Substitutions in an antibody Fv against a DUF3277 domain-containing protein

The target is a DUF3277 domain-containing protein from Pseudomonadota.

Target sequence: MELTHVIVPKTSIGGVTIGENISKVQARLSGRYKTENGAHSLTIENGLITAYHDADGIISALSCNADFKGNFENRLWPGMTVADVLKHSRQQVAWSGFVQIDQISGVGLSLPEECDDFDALTDHLDLDFVFNELWVYVF

Starting Fv, numbered sequentially along each chain: VH: QVQLVQSGAEVKKPGSSVKVSCKASGYNLMFTIISWVRQAPGQGLEWIGGIFFFVESANYNAKFQGRVTITVDKSTTTAYMELSSLRSEDTAVYFCARSPPGSKSQPLRVWGQGTTVTVSS VL: DIQMTQSPSSLSASVGDRVTITCKASQSISNKLAWYQQKPGKAPKFLIYAGSSRASGVPDRFSGSGSGTDFTLTISSLQPEDFATYFCQQTYTDLLTFGQGTKLEIK

Predicted starting complex, target first:
């Protein structure tokens, strides 16, 4: 099975889906993609996609890095700049360490550690700042 | 501005258990790893284990496997470490510390103030 | 497990001295090494990550170098507040390990 270029909030990145067991995901990807098990994660292609799972192996969160070619509705993708986020959204808020746009839950861009809140996205970040990670989660 | 606040000092008898809490203030713990590290008097730092708060997945140093349980309470943004079958050599200061999650481990960027646990008869 | 060995275990130095502390990993850890400073009765303070990158607010007299197995922490001109114990830590695996510490004392 090939990885896709689709991001679905609350659901999936690249066809890797929340609610799946990592053993089945890893078996499906074996031989085509490099995978690595961490204590809390299955890493695909050196972090292109990372699936985060509980002790039973059930996925509840996913991340992707800026090498991932997919997007959500041409509005969110890993590797966006602050300028890109402002162009593709009307409202930006800090939520749980992520930038959330337009009240869309279950997907967000990772904020730098020093940015725990903001009134405007540019309060602490320049327009050319790059968001290197995008997360999909069920909360 | 970001702080981890731990529960107070404990004096315990051998064979008993201790449960130390670590509460976040000033940020949300949801997408973070909380590690527990101890330091016996005059000694170095020893990693006990860690937990990814959101997925509630814990991993442990093999030395402590079977005696330690690390848990979270999402409603109170609090992590817990419980160590059972206490011995005098478990006397130490116990720290919680946070790191961001990822495909590789990350440095322990923020530390709690420490909780002194004394095990004596 | 990846073993981290620091040297020296302790050293004495004067204000203004240049000090070097080393950390050796039992296998290559790329640049995945952090340094911490700890004063008596306090939690460790995060200093250096990725072998050489300073944490926010850390003075530039602190520098880290190395990759693979051999790493150093250098303090270029000791200040009174630098007398503490220093720990290295590998961040290469999810099974975290620390060096045993280097105590830096005033001469």
């Amino acid at each position: 099975m090939e990885l896709t270029h689709v991001i679905v909030p609350k659901t999936s990145i690249g066809g890797v889906t929340i609610g799946e067991n990592i053993s089945k995901v890893q078996a499906r990807l074996s031989g085509r993609y490099k995978t690595e098990n961490g204590a809390h994660s299955l890493t695909i292609e050196n972090g292109l996609i990372t699936a985060y799972h509980d002790a039973d192996g059930i996925i509840s969160a996913l991340s992707c890095n800026a090498d991932f070619k997919g997007n959500f509705e041409n509005r969110l993708w890993p590797g966006m700049t602050v300028a890109d986020v402002l162009k593709h959204s009307r409202q930006q808020v800090a939520w749980s360490g992520f930038v959330q746009i337009d009240q869309i839950s279950g997907v967000g861009l990772s904020l730098p550690e020093e940015c725990d809140d903001f009134d405007a996205l540019t309060d602490h970040l320049d327009l050319d700042f790059v968001f290197n990670e995008l997360w999909v989660y069920v909360f | 501005q970001v702080q981890l606040v731990q529960s107070g000092a404990e004096v315990k008898k051998p064979g008993s258990s201790v449960k130390v809490s670590c509460k976040a203030s000033g940020y949300n713990l949801m997408f973070t790893i909380i590690s527990w590290v101890r330091q016996a008097p005059g000694q170095g730092l020893e990693w006990i284990g860690g937990i990814f708060f959101f997925v509630e997945s814990a991993n442990y140093n093999a030395k402590f496997q079977g005696r330690v349980t690390i848990t979270v309470d999402k409603s109170t943004t609090t992590a817990y470490m419980e160590l059972s079958s206490l011995r005098s050599e478990d006397t130490a200061v116990y720290f919680c510390a946070r790191s961001p999650p990822g495909s590789k481990s990350q440095p322990l960027r923020v530390w709690g103030q420490g909780t002194t646990v004394t095990v004596s008869s | 497990d990846i073993q981290m060995t620091q040297s020296p275990s302790s050293l004495s130095a004067s204000v203004g001295d240049r000090v070097t502390i080393t950390c050796k990993a039992s296998q290559s850890i790329s640049n995945k090494l952090a340094w911490y400073q700890q004063k008596p009765g306090k939690a460790p303070k995060f200093l250096i990550y990725a072998g050489s990158s300073r944490a926010s607010g850390v003075p530039d007299r602190f520098s880290g170098s190395g990759s693979g197995t051999d790493f150093t922490l250098t303090i270029s001109s000791l200040q009174p507040e630098d007398f503490a114990t220093y720990f290295c830590q590998q961040t290469y695996t999810d099974l975290l390990t620390f060096g045993q510490g280097t105590k830096l004392e005033i001469k």

Every structure and outcome here is a computed prediction, and nothing has been measured.

1. What happens with VH Gly26 to Pro and VH Phe52 to Tyr? Gly26 has no steady target contact, while Phe52 lies against target His40, Tyr52 and Trp135. Prediction: the modelled interface deteriorates, so the starting Fv remains the parent, the best design so far. The new tyrosine keeps target His40 and Tyr52 but loses Trp135. Its hydroxyl may fit poorly among these rings, though the proline could also be responsible.

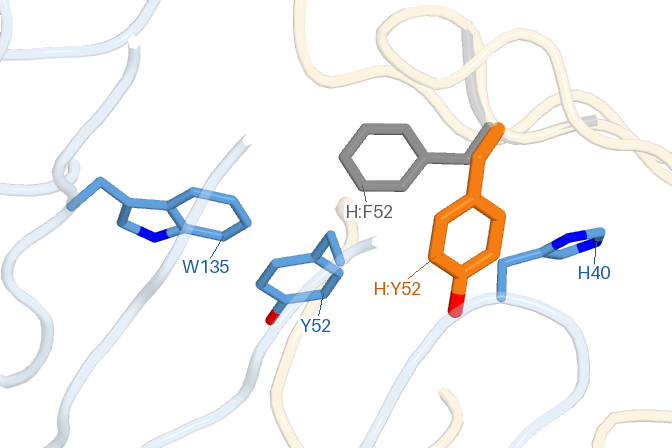
VH Phe52 to Tyr, with the old side chain gray, the new one orange, and target His40, Tyr52 and Trp135 blue. Each close-up shows one of several predicted models, with close polar atoms joined by dashes; the text goes by what most predictions agree on, which may be fewer bonds.

2. How do VH Ile51 to Leu and VH Ser57 to Gln fare? Ile51 makes no lasting contact; Ser57 hydrogen-bonds to target His40 through both backbone and side chain, and touches Asp54. Prediction: the pair is expected to hurt. Leu51 only grazes His40. Gln57 reaches the target backbone at Ala39 and Ala55, but the side-chain bonds to His40 from VH position 57 and VH Asn59 disappear. Glutamine may be too long here.

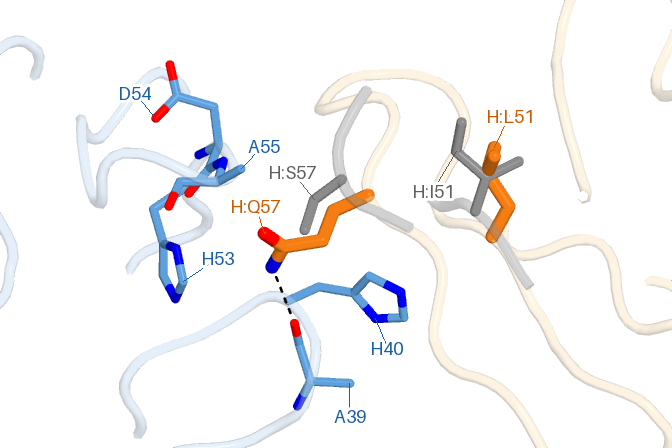
VH Ser57 to Gln and Ile51 to Leu, near target Ala39, His40, Asp54 and Ala55.

3. What about VL Lys32 to Leu, where the lysine has no steady contact with the target? Prediction: modelled binding is about the same, and the parent stays. Leucine does not engage the target either, which probably explains the indifference.

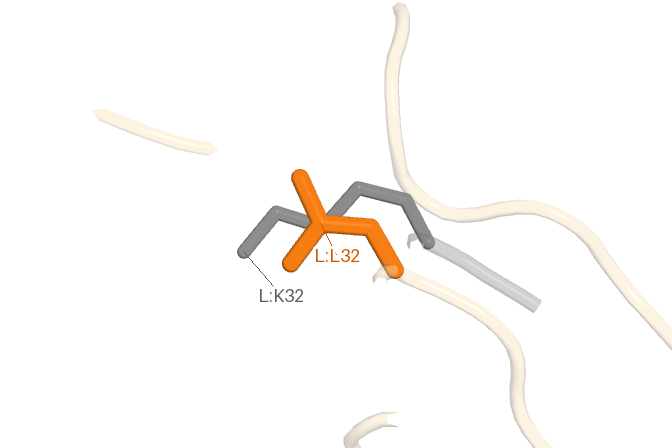
VL Lys32 to Leu, with no target residue close enough to draw.

4. What follows from VH Ser57 to Ala with VH Pro100 to Arg? Ser57 meets target His40 and Asp54, and Pro100 has no regular partner. Prediction: binding is expected to stay level, so neither is kept. Ala57 retains the backbone bond to His40 but lacks the hydroxyl's bond. Arg100 forms a salt bridge with target Glu113 and a hydrogen bond to the Leu111 backbone. A gain and a loss may cancel.

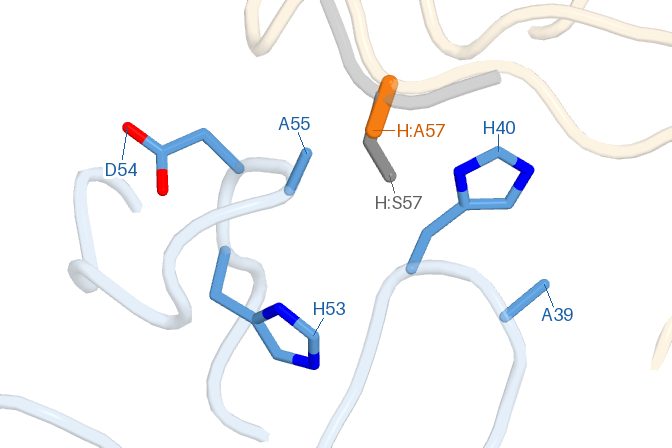
VH Ser57 to Ala, near target Ala39, His40 and Asp54.

5. How does the complex respond to VH Phe52 to Asn and VL Asp94 to Asn? Phe52 rests on target His40, Tyr52 and Trp135, and Asp94 bonds to the backbone of target Ala39. Prediction: this design is expected to be a much weaker binder. Its placement on the target is too uncertain to read contacts. Losing the aromatic ring is a plausible cause, but the substitutions are not separated.

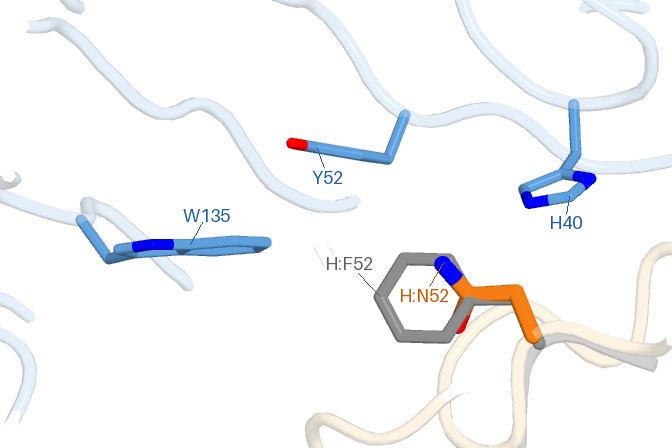
VH Phe52 to Asn, with target His40, Tyr52 and Trp135.

6. What do VH Ile51 to Ser and VH Arg109 to Leu do? Ile51 has no steady target partner, whereas Arg109 forms a salt bridge with target Glu113. Prediction: the modelled interface deteriorates sharply. Leu109 still touches Glu113 but offers its charge no polar partner, and VH Asn59 loses its bond to target His40. Ser51 just brushes His40 and may support its own loop less well than isoleucine.

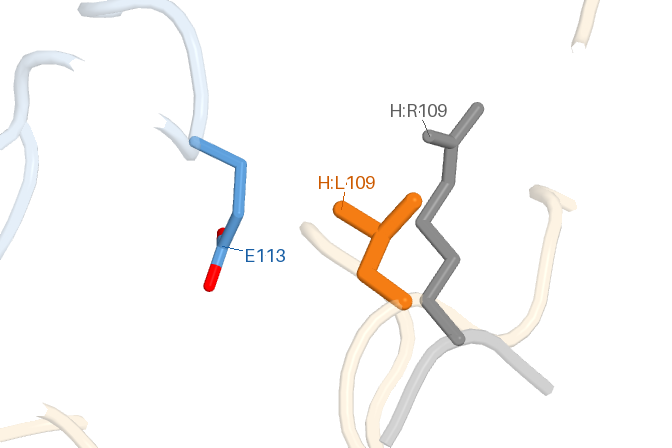
VH Arg109 to Leu, beside target Glu113.

7. What does VH Ser57 to Asp do alone, replacing the serine next to target His40 and Asp54? Prediction: it is predicted to destabilize the complex severely. No reliable bound arrangement emerges. A likely reason is repulsion between the new carboxylate and target Asp54.

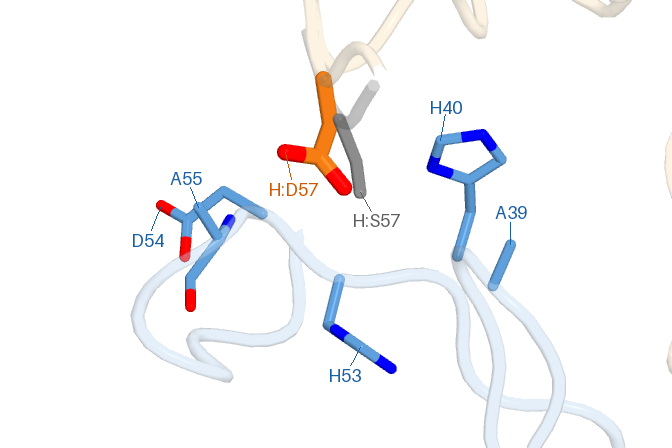
VH Ser57 to Asp, near target His40, His53 and Asp54.

8. How about VH Val55 to Tyr with VH Gly102 to Met? Val55 sits against target Tyr52 and His53, while Gly102 skims target Ser41 and Tyr52. Prediction: the pair is expected to hurt badly. The Fv cannot be placed with confidence, so new contacts are unknown. Both substitutions add bulk near target Tyr52, where room may be limited.

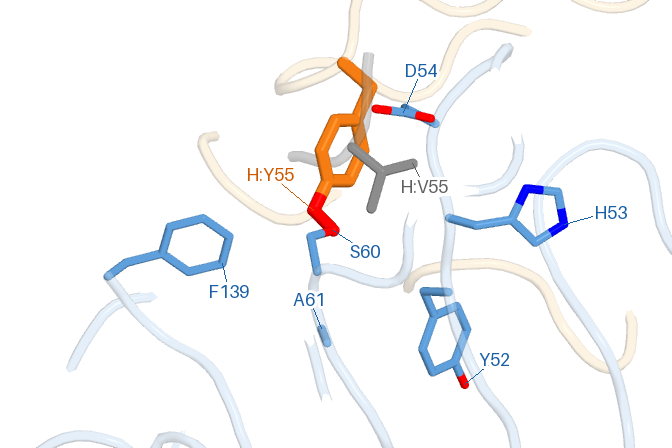
VH Val55 to Tyr, with target Tyr52, His53, Ser60 and Phe139.

9. What comes of VH Phe53 to Ile, at a CDR-H2 position without steady target contact? Prediction: the substitution is predicted to boost binding, and this design becomes the parent. Ile53 has no steady contact either, so contacts do not explain the gain. An effect on the loop carrying VH Phe52 and Phe54 is one possibility.

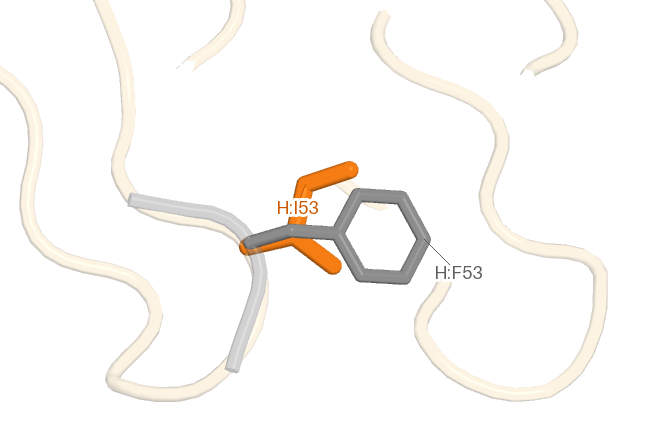
VH Phe53 to Ile, with no target residue near enough to show.

10. What is the effect of VH Phe52 to Asp, replacing the ring that meets target His40, Tyr52 and Trp135? Prediction: a far weaker binder than the parent is expected. The model yields no trustworthy pose. This lone substitution suggests that the target's aromatic patch needs a nonpolar ring and tolerates a small charged group poorly.

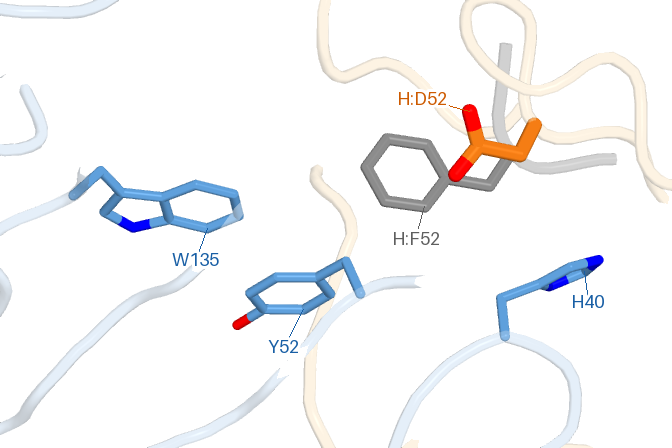
VH Phe52 to Asp, with target His40, Tyr52 and Trp135.

11. Where do VH Pro101 to Leu and VH Gly102 to Thr lead? Pro101 leans on target Trp135, and Gly102 lightly touches target Ser41 and Tyr52. Prediction: together they are predicted to diminish binding greatly. Leu101 keeps Trp135 and adds target Phe98, while Thr102 grazes target Glu133, so contacts do not account for the drop. Proline and glycine may give CDR-H3 a shape that the replacements cannot easily adopt.

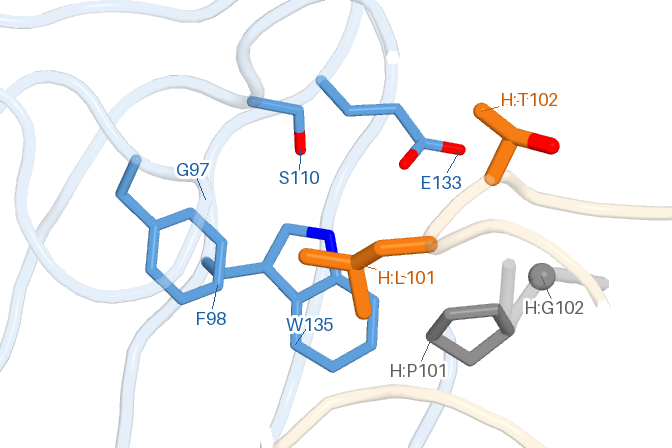
VH Pro101 to Leu and Gly102 to Thr, with the old binder laid onto the new pose, near target Phe98, Glu133 and Trp135.

12. What changes with VH Val55 to Asn and VH Ser103 to Gln? Val55 contacts target Tyr52 and His53, and Ser103 touches target Thr43. Prediction: the modelled interface deteriorates markedly. Asn55 hydrogen-bonds to target Ser60 and the His53 backbone, and Gln103 to target Glu36, but the earlier packing is gone. The new bonds may not repay that loss and the cost of stripping water from polar groups.

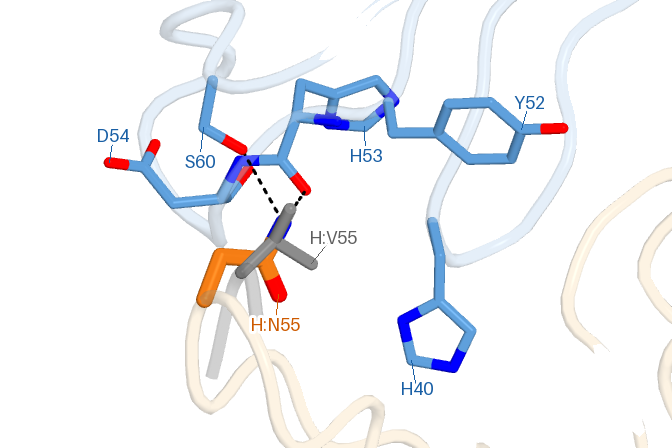
VH Val55 to Asn, near target Tyr52, His53, Asp54 and Ser60.

13. How does VH Pro100 to Arg fare alongside VH Ser103 to Tyr? In the parent, Pro100 just reaches target Glu113 and Ser103 rests on target Thr43. Prediction: the pair is predicted to stabilize the complex, and both are carried forward. Arg100 lies against Glu113 and bonds to the backbone of target Leu111, while Tyr103 covers target Thr43, Asn46 and Gly47. Either a positive charge near glutamate or the wider packing could be responsible.

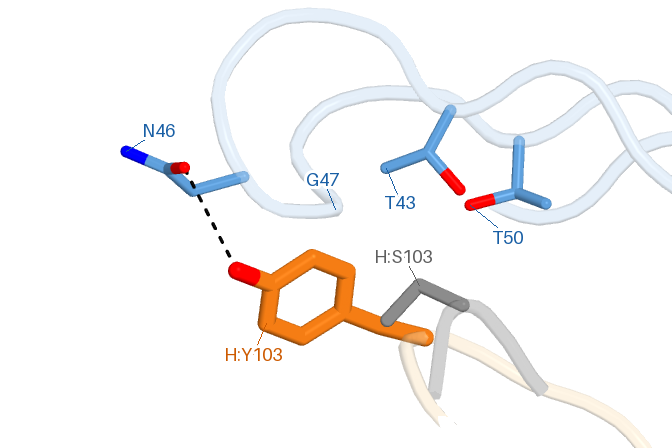
VH Ser103 to Tyr, with target Thr43, Asn46, Gly47 and Thr50.

14. What results from VH Ser57 to Asn and VH Arg109 to Asn? Ser57 bonds to target His40, and Arg109 pairs with target Glu113. Prediction: the modelled interface improves, making this the parent. Asn57 keeps the backbone bond to His40 and adds bonds to the target backbone at Ala39, His53 and Asp54. Asn109 hydrogen-bonds to Glu113, and VH Arg100 takes up a salt bridge there. A short, neutral amide seems to suit position 57, although neither substitution is tested alone.

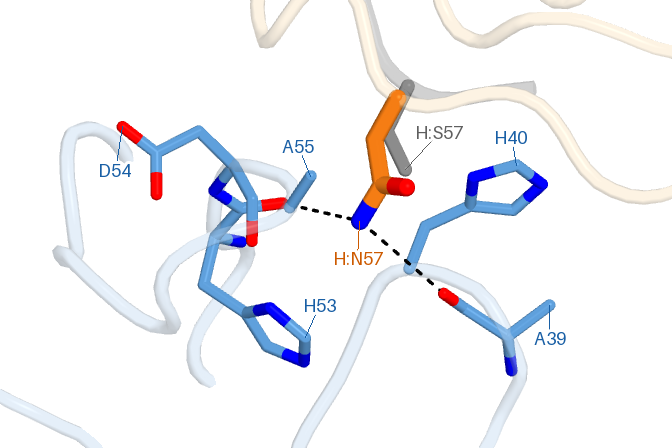
VH Ser57 to Asn, among target Ala39, His40, His53, Asp54 and Ala55.

15. What happens with VH Tyr103 to Gly, removing the ring that covers target Thr43, Asn46 and Gly47? Prediction: expected binding is essentially unchanged, and the parent keeps its tyrosine. Gly103 merely brushes target Tyr52. The ring's packing thus appears dispensable, which hints that Arg100 matters more in design 13.

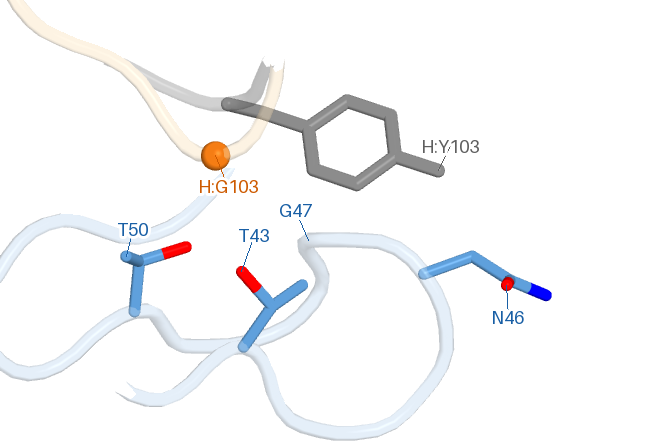
VH Tyr103 to Gly, with target Thr43, Asn46, Gly47 and Thr50.

Design 14 is the best overall. It carries VH Phe53 to Ile, Ser57 to Asn, Pro100 to Arg, Ser103 to Tyr and Arg109 to Asn, with VL unchanged. Its interface is modelled with confidence, and it is expected to be a much stronger binder than the starting Fv.

Final sequence: VH: QVQLVQSGAEVKKPGSSVKVSCKASGYNLMFTIISWVRQAPGQGLEWIGGIFIFVENANYNAKFQGRVTITVDKSTTTAYMELSSLRSEDTAVYFCARSRPGYKSQPLNVWGQGTTVTVSS VL: DIQMTQSPSSLSASVGDRVTITCKASQSISNKLAWYQQKPGKAPKFLIYAGSSRASGVPDRFSGSGSGTDFTLTISSLQPEDFATYFCQQTYTDLLTFGQGTKLEIK

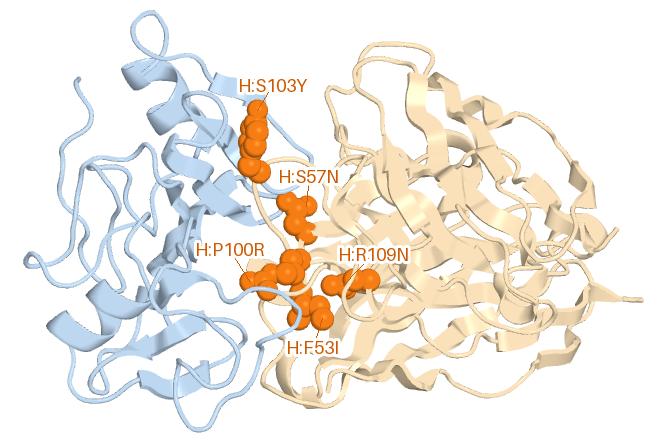
The whole final complex, with the target pale blue, the binder pale orange and side chains that differ from the start as orange spheres.

For this target, the predictions favor nonpolar packing against its aromatic surface, supplied by VH. Phenylalanine is the best residue tried at VH position 52, facing target His40, Tyr52 and Trp135, with the compact VH Val55 and Pro101 nearby. VH Phe31 meets target Trp95, Phe98, Trp135 and Tyr137, and VH Met30 and Phe54 meet target Phe139, though these positions are never varied.

Around that core, they favor matched polar groups: a neutral asparagine at VH position 57 to bond with the target backbone, and VH Arg98, Arg100 and a polar residue at 109 around target Glu113. VH Lys104 pairs with target Glu36, and VL Asp94 bonds to target Ala39. Isoleucine is preferred to phenylalanine at VH position 53, while 103 accepts tyrosine or glycine.

The clearest thing to avoid is aspartate at VH position 52 or 57. Paired substitutions also argue, less directly, against bulky or polar replacements for VH Val55, disturbing VH Ile51, Pro101 or Gly102, and placing a nonpolar side chain at VH position 109.